# Pairing a minibinder with a strand of an amidotransferase domain

The binder covered a β-strand of the target, the face of a neighbouring helix and the nonpolar side chains between them. The target was an aspartyl/glutamyl-tRNA(Gln) amidotransferase subunit B/E catalytic domain-containing protein, and the binder a 69-residue minibinder. All structures and binding effects described here were computed, not measured.

Target sequence: MHVGYAKIGLKAGLEIHQRLDTKKLFCSCSAAQKEEATAAMERRLRPVAGELGDVDPAAQFEFLRNRTFVYKISPNESCLVECDEEPPHRLNRDALNITLQICKLLNCRIAEEVHIMRKTVIDGSNTGGFQRTAIIGMTGSLETSFGEVGIQSVALEEEAGRIEQKSDGKVIYRLSGLGIPLVEIATSPDIHSPQQGKEVAEKIGMLLRSCKVQRGIGSIRQDINISIAGGARSNGRCRCWR

Starting binder: DDWIYLARIRITDPDGDVQIFEFLSDAPFAYFDDDDDDDVVFIFPDVENDTDLIITIDEDGNVHAETVS

Modelled complex:
């Protein structure tokens, strides 16, 4: 290990999001995102001030009340579930099976129950105002030439609606993206050098390529969180994707 | 060889300041290691702009980012 890395207290963790090659997570719609939109609906953001956290509620609430969301709809790629007009169906078993395969390859302990959790979403990318997510594996490991890196969690969750256009007071989303099965792999912050980080990313990438995953631009996202000693890690900003 | 990432790099410096970079990359992670230099250098190919994002962290923890063709 280069002495300079230890001196500055270099730490890194990876979060990799991969779309699975199945139908949608909570309905039977296609996840292909190949069809043109043939319909649209407009929604104003629901008032959920009590779910926005500890910020200035009045200012944040007023911002949310002034946003208009337009959701473009492709008929074979979205249904009433994506429109938030029908309850989600049962979790897609094919997506779960692929996630279990990934957990096994990462030496994860499998959760005894699949518990669907809700993460608040305020940018309109999910019509229901939250993302459904479930932790499937935890306490995994990945061997590297520089030692073992922990796999903190493997989660199965729904992808967000794809942003098409953003302007003042108005955001347009494509609903075909909402509900695509998405696996999130989060490492522990056990990466202490760029060399180790590269090996971890490459090994996870090769592992994912061996599974039934989507390919092409936009099918995988890599988030790298790097911190230096004395730094505060901030992850409080809401982001649509990307 | 068709594996294209939407990459996001989040760096928190010792003062708690955060820098975020987003781009399309055909490599999951890259670096430069010069044993004669205490700087830490990350290199991220940006395939959309045909450039490299170079992030240098010096021995005091200062973060410098530049784009190179």
């Amino acid at each position: 290990m280069h002495v300079g890395y230890a001196k500055i207290g270099l730490k890194a963790g990876l979060e990799i999001h991969q779309r699975l090659d199945t139908k949608k997570l909570f309905c039977s719609c296609s996840a292909a995102q190949k069809e043109e939109a043939t319909a649209a609906m407009e929604r104003r953001l629901r008032p959920v001030a009590g779910e926005l956290g500890d910020v200035d509620p009045a200012a944040q609430f007023e911002f949310l009340r002034n946003r208009t969301f337009v959701y473009k709809i492709s008929p074979n790629e979205s249904c009433l579930v994506e429109c938030d007009e029908e309850p989600p169906h049962r979790l897609n078993r094919d997506a779960l099976n692929i996630t279990l395969q990934i957990c096994k390859l990462l030496n994860c302990r499998i959760a005894e129950e699949v518990h669907i959790m809700r993460k608040t979403v305020i940018d309109g990318s999910n019509t229901g105002g939250f993302q459904r997510t479930a932790i499937i594996g935890m306490t995994g490991s990945l061997e590297t030439s520089f030692g073992e890196v922990g796999i903190q969690s493997v989660a199965l969750e729904e992808e967000a609606g794809r942003i098409e256009q953003k302007s003042d007071g108005k955001v347009i989303y494509r609903l075909s993206g909402l509900g695509i099965p998405l696996v999130e792999i989060a490492t522990s912050p056990d990466i202490h050098s760029p060399q180790q980080g590269k090996e971890v990313a490459e090994k996870i990438g090769m592992l994912l390529r061996s599974c039934k995953v989507q390919r092409g631009i936009g099918s995988i996202r890599q988030d790298i969180n790097i911190s230096i000693a004395g730094g505060a890690r901030s992850n409080g900003r809401c982001r649509c994707w990307r | 060889d068709d594996w294209i990432y939407l990459a996001r790099i989040r760096i928190t410096d010792p003062d708690g300041d955060v820098q975020i970079f987003e781009f399309l990359s055909d490599a999951p992670f890259a670096y430069f290691d010069d044993d004669d230099d205490d700087d830490v250098v990350f290199i991220f190919p940006d395939v959309e702009n045909d450039t490299d994002l170079i992030i240098t962290i010096d021995e005091d923890g200062n973060v410098h980012a530049e784009t190179v063709s």

The binder's first strand ran alongside target residues Ile220 to Ile228, joined by backbone hydrogen bonds. A binder loop carrying Pro28 and Phe29 lay against the target helix that begins near Pro194. This design served as the first lead.

## Trial 1

With glutamate in place of both Leu6 and Ala27, we'd expect stronger binding than the starting design's, and this variant became the current lead. Glu6 kept the backbone bonds to target Ile220 and Gln222 and added a salt bridge to Arg162. Glu27 paired with target Lys198, where alanine had made no steady contact. Both acids suited their basic neighbours, but their contributions could not be separated.

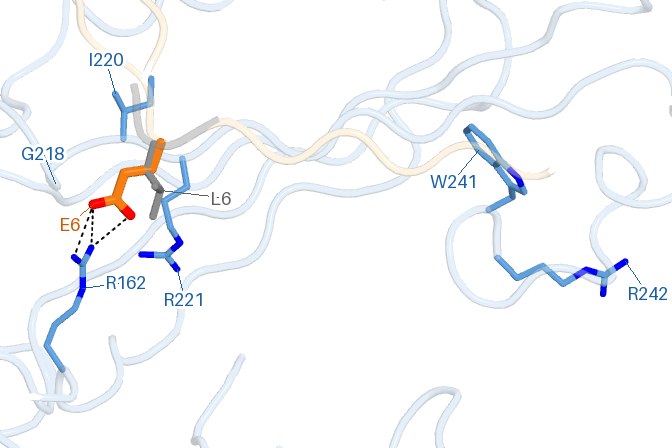
Glutamate in place of Leu6 near target Arg162 and Arg221, with the old side chain gray, the new one orange and target residues blue. Only one of the repeated predictions is pictured each time, with dashes for its possible hydrogen bonds; the text goes by what most predictions agree on, which may be fewer bonds.

## Trial 2

Consider tryptophan in place of Phe29 and isoleucine in place of Asp34, which were predicted to leave binding about the same. The larger ring kept phenylalanine's contacts, reached target Ala201 and hydrogen-bonded to the backbone of Pro194. Ile34 met target His2 and Tyr5, while binder Phe32 replaced Tyr31 against the helix. Neither mutation was kept.

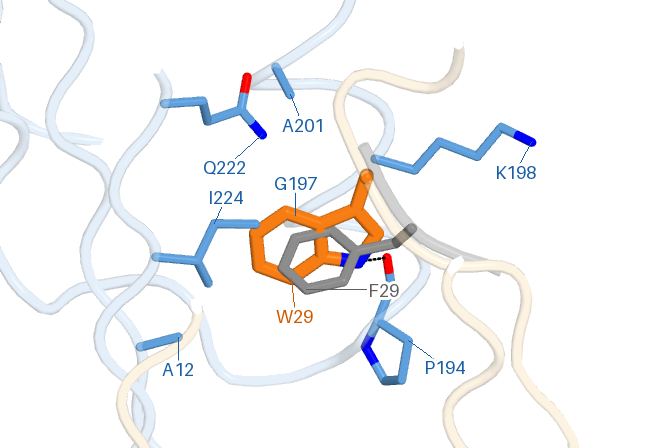
Tryptophan in place of Phe29, among target Pro194, Lys198, Ala201 and Ile224.

## Trial 3

The variant with valine in place of Phe29 and arginine in place of Tyr31 was predicted to engage the target less strongly than the current lead. Valine still touched target Gly197 and Lys198 but fell short of Ile224, and arginine gave up tyrosine's contacts with Pro194 and Gln195. Losing aromatic surface against the helix probably explained the decline.

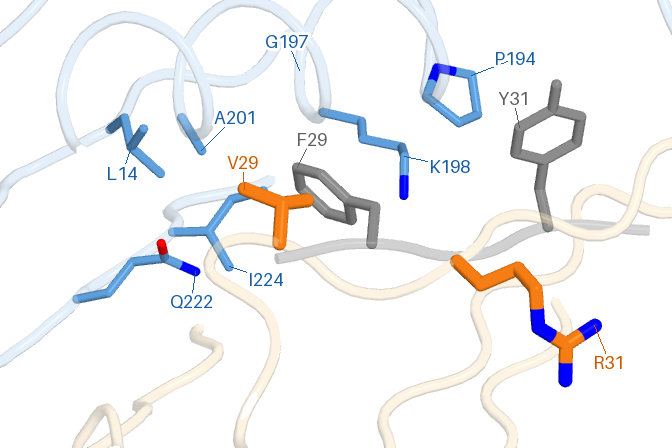
Valine in place of Phe29 and arginine in place of Tyr31, with target Pro194, Lys198 and Ile224.

## Trial 4

With asparagine in place of Glu6, the modelled complex was about as tight as the current lead's. The salt bridge to target Arg162 disappeared, while the backbone bonds and the contact with Arg221 survived. That bridge therefore seemed dispensable, although Glu6 stayed in the lead.

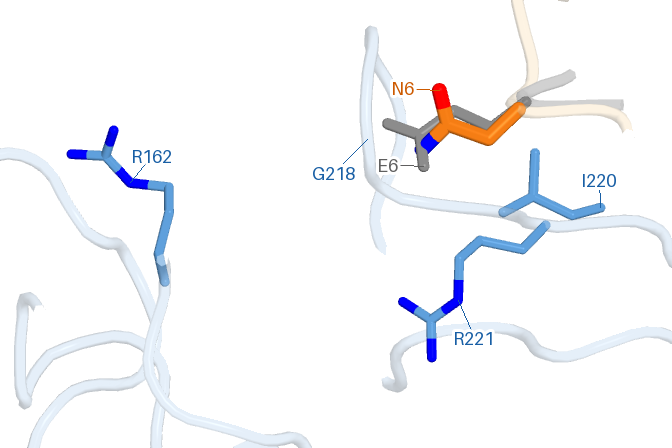
Asparagine in place of Glu6, beside target Arg162 and Arg221.

## Trial 5

With asparagine in place of Asp39, the binder was predicted to hold the target more firmly, and this became the current lead. Neither residue made steady contact, so the effect was presumably indirect. Binder Phe29 gained target Leu14 and Ala201, and Phe32 met Pro194 as Tyr31 withdrew. Removing a charge from a run of aspartates may have let the loop settle differently.

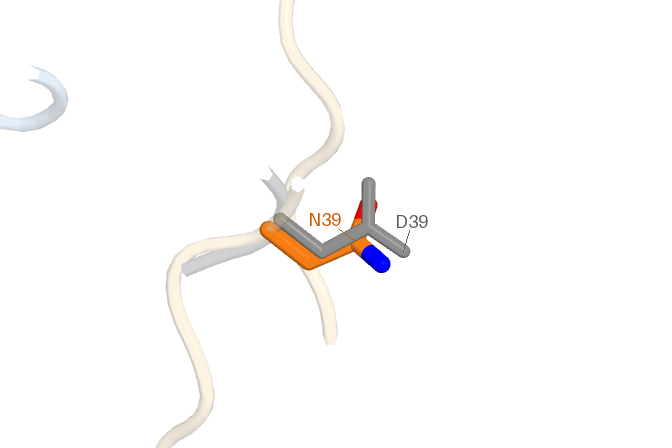
Asparagine in place of Asp39, with no target residue close enough to draw.

## Trial 6

For glutamine in place of Asp1 and histidine in place of Phe42, we'd expect much weaker binding than the current lead's. Gln1 lost a salt bridge to target Arg209. His42 retained target Pro194 but lost Leu10 and Ile226, nonpolar partners poorly suited to a smaller, polar ring. Either loss could have mattered.

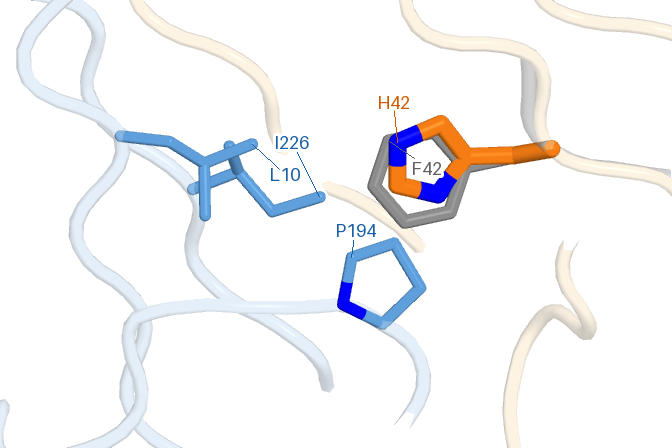
Histidine in place of Phe42, facing target Leu10, Pro194 and Ile226.

## Trial 7

Glutamate in place of Asp13, together with leucine in place of Phe44, tended to worsen predicted binding. Either acid only grazed target Ile228, whereas leucine lost the ring's light contact with Ile224. Such small differences explained little, though Phe44 may also have supported the binder's own fold.

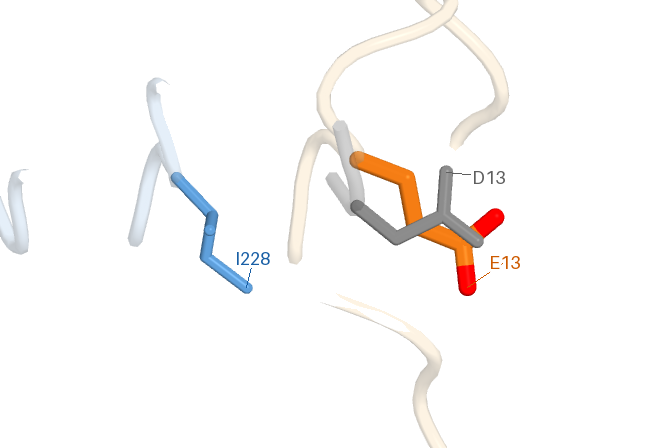
Glutamate in place of Asp13, near target Ile228.

## Trial 8

The variant with aspartate in place of Glu6 and glutamine in place of Phe29 engaged the target far less strongly in the prediction. The shorter acid missed target Arg162. Gln29 kept only Lys198 from a target pocket that also included Leu14, Pro194, Gly197, Ala201 and Ile224. Since Asn6 had forfeited the same salt bridge without evident cost, the missing ring was the likelier cause.

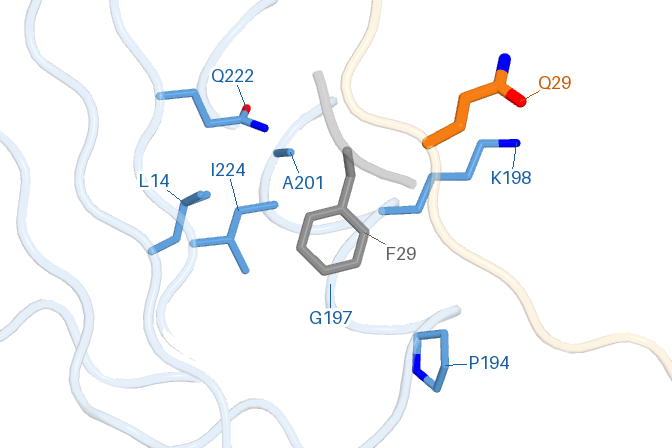
Glutamine in place of Phe29, amid target Leu14, Lys198, Ala201 and Ile224.

## Trial 9

With asparagine in place of Asp36 and glutamate in place of Asn62, the complex was expected to be about as tight as the current lead's, and neither was adopted. Position 36 still only brushed target His2. Glu62 traded a hydrogen bond to target Arg233 for a glancing contact, so a nearby opposite charge did not guarantee a salt bridge.

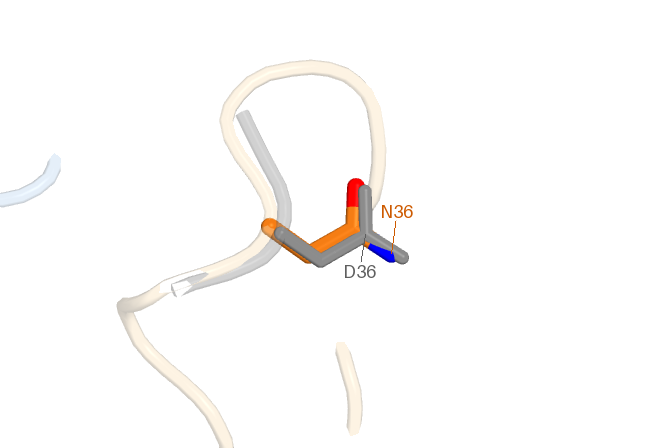
Asparagine in place of Asp36, with no target residue within drawing range.

## Trial 10

With leucine in place of Arg8 and alanine in place of Pro28, the modelled binder held on about as firmly, and the lead stood. Leu8 preserved the backbone bonds to target Gln222 and Ile224, and Ala28 the one to Gln222. These bonds use main-chain atoms, which probably explained the tolerance.

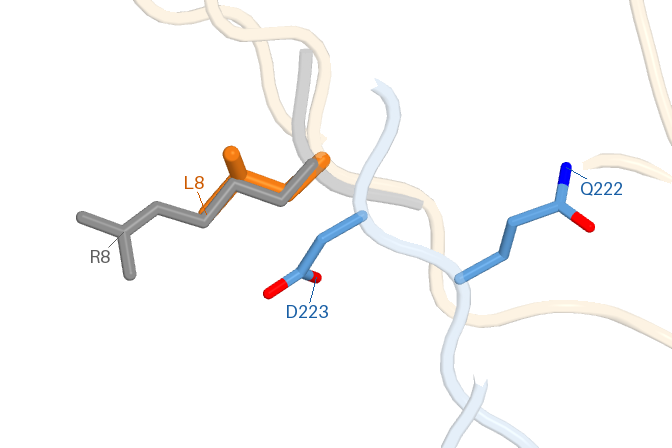
Leucine in place of Arg8, opposite target Gln222 and Asp223.

## Trial 11

For threonine in place of Tyr31, we'd expect binding on par with the current lead's. Both side chains only skimmed target Lys198. With binder Phe32 now covering the helix, the tyrosine apparently had little to contribute, though it remained in the lead.

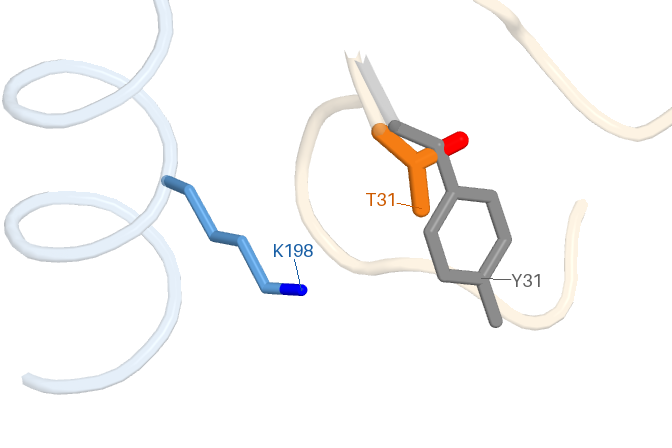
Threonine in place of Tyr31, near target Lys198.

## Trial 12

Consider tyrosine in place of Pro28 and leucine in place of Asp34, which were predicted to weaken binding. Tyr28 kept its backbone bond and added target Glu202, but binder Phe29 lost Ala201. Leu34 exchanged a hydrogen bond to target Gln195 for contact with His2. The bulky ring may have disturbed its neighbour, or the lost bond may have been responsible.

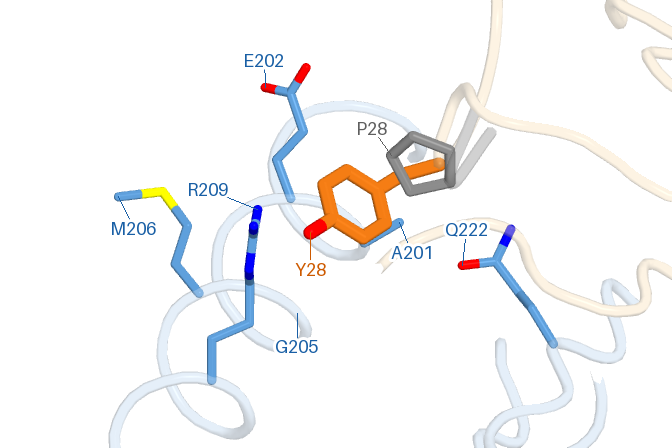
Tyrosine in place of Pro28, alongside target Ala201, Glu202 and Gln222.

## Trial 13

The variant with leucine in place of Thr12 and tyrosine in place of Asp37 was predicted to engage the target about as strongly as the current lead, which was retained. Leu12 maintained the backbone bonds to target Ile226 and Ile228, and Tyr37 scarcely reached His2. Salt bridges from binder Arg8 and Arg10 to target Asp223 and Glu15 appeared without net benefit.

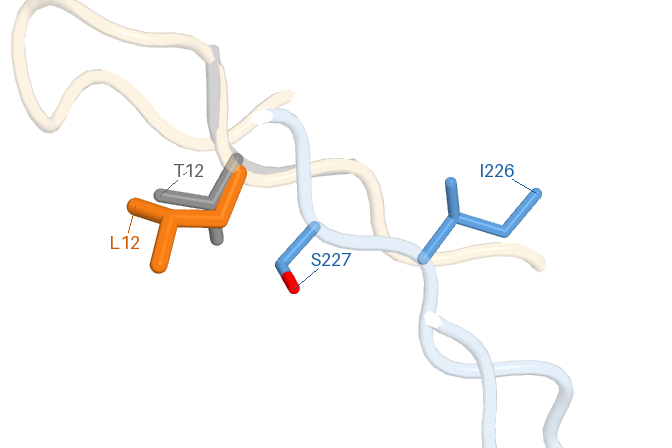
Leucine in place of Thr12, across from target Ile226 and Ser227.

## Trial 14

With valine in place of Pro14 and isoleucine in place of Phe42, the computed complex was less tight than the current lead's. Val14 lost target Ala229, and Ile42 lost Leu10 and Ile226, just as histidine had. This suggested that position 42 needed reach as well as hydrophobicity, although it was never changed alone.

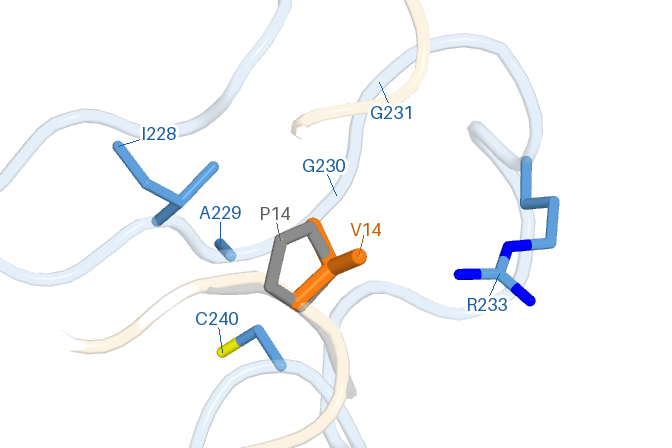
Valine in place of Pro14, near target Ile228, Ala229 and Gly230.

## Trial 15

With leucine in place of Thr12 and serine in place of Asp34, the binder was expected to hold the target less firmly. Leu12 this time also reached target Arg239, Cys240 and Trp241, while Ser34 lost the hydrogen bond to Gln195. Because Leu12 had been tolerated in trial 13, suspicion fell on the serine.

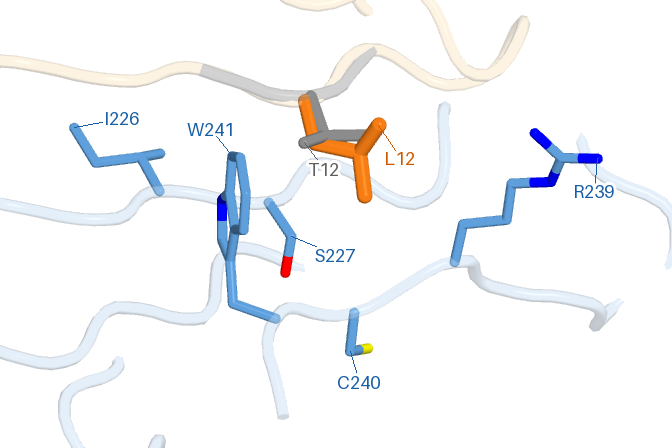
Leucine in place of Thr12, with target Ser227, Arg239, Cys240 and Trp241.

## Trial 16

For tyrosine in place of Ile4 and isoleucine in place of Thr12, we'd expect binding similar to the current lead's, and neither was carried forward. Tyr4 rested on target Ile217 as isoleucine had. Ile12, β-branched like threonine and well suited to a strand, kept the backbone pairing and added target Trp241.

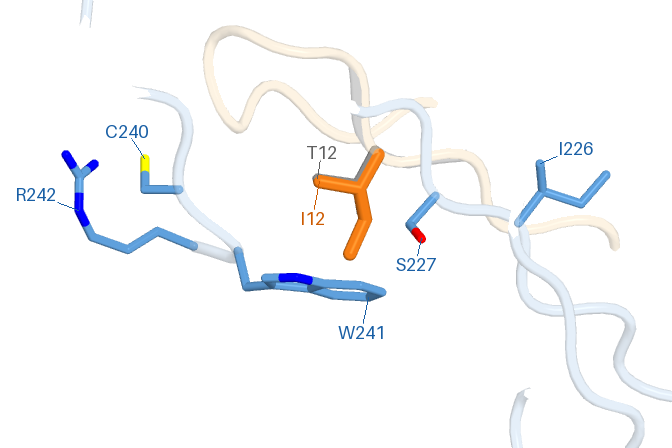
Isoleucine in place of Thr12, beside target Ser227 and Trp241.

## Trial 17

Glutamate in place of Pro14, combined with methionine in place of Asp34, worsened predicted binding greatly. Glu14 gained a backbone bond to target Ile228 and a salt bridge to Arg233, but left Gly230. Met34 swapped the bond to target Gln195 for contact with Gly4, and binder Phe32 lost Gln195 and Lys198. The loosened hold on the helix may have outweighed the gains.

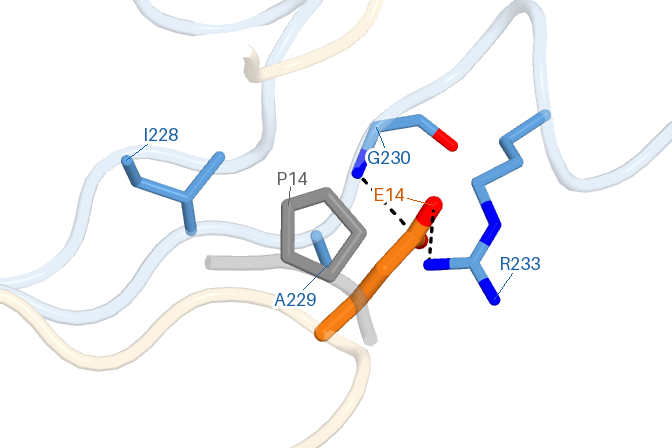
Glutamate in place of Pro14, with target Ile228 and Arg233.

## Trial 18

The variant with leucine in place of Ala7 and alanine in place of Pro14 was predicted to engage the target more strongly than the current lead, and replaced it. Leu7 lay against target Gln222, which alanine had hardly reached, and binder Phe44 closed onto Ile224. Ala14 made lighter contact than proline had. Fuller packing around Leu7 was a plausible cause, but the mutations were not separated.

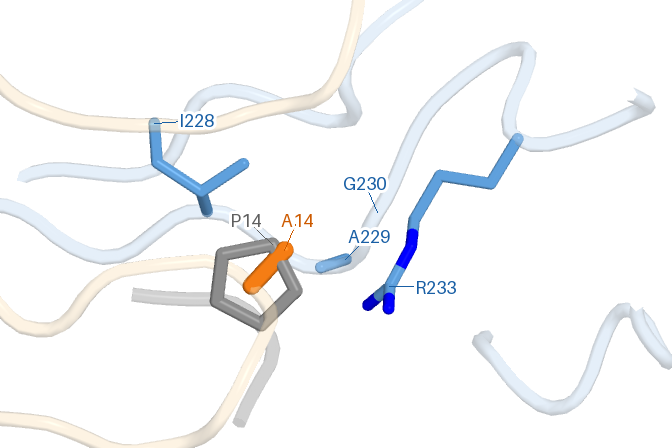
Alanine in place of Pro14, near target Ile228, Gly230 and Arg233.

## What the target wants from a binder

The last variant was the best overall, carrying Glu6, Leu7, Ala14, Glu27 and Asn39. Its interface was confidently modelled, and its predicted binding far exceeded the starting design's.

Final binder: DDWIYELRIRITDADGDVQIFEFLSDEPFAYFDDDDDDNVVFIFPDVENDTDLIITIDEDGNVHAETVS

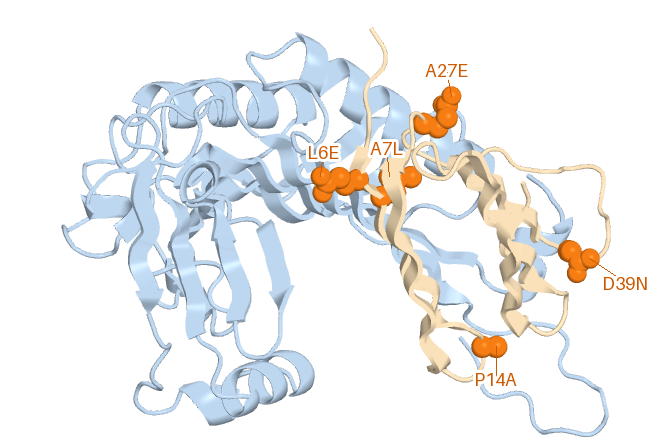
The final complex, with the target pale blue, the binder pale orange and the mutated side chains as orange spheres.

The predictions favored a binder strand paired with target Ile220 to Ile228 through the backbone of positions 6, 8, 10 and 12. Side chains at 6, 8 and 12 had some freedom, and extra salt bridges were no reliable gain. Between these positions, binder Tyr5, Leu7, Ile9 and Ile11 supplied largely nonpolar packing.

Between the target's strand and helix, the models favored large aromatics: phenylalanine or tryptophan at binder position 29, and phenylalanine at 42 and perhaps 44. Smaller or polar replacements there accompanied weaker predicted binding, though always alongside another mutation. Asparagine was preferred to aspartate at 39, and Asp34 seemed worth keeping once it bonded to target Gln195. Alanine suited position 14, while valine or glutamate there, like tyrosine at 28, appeared only in variants predicted to bind less well.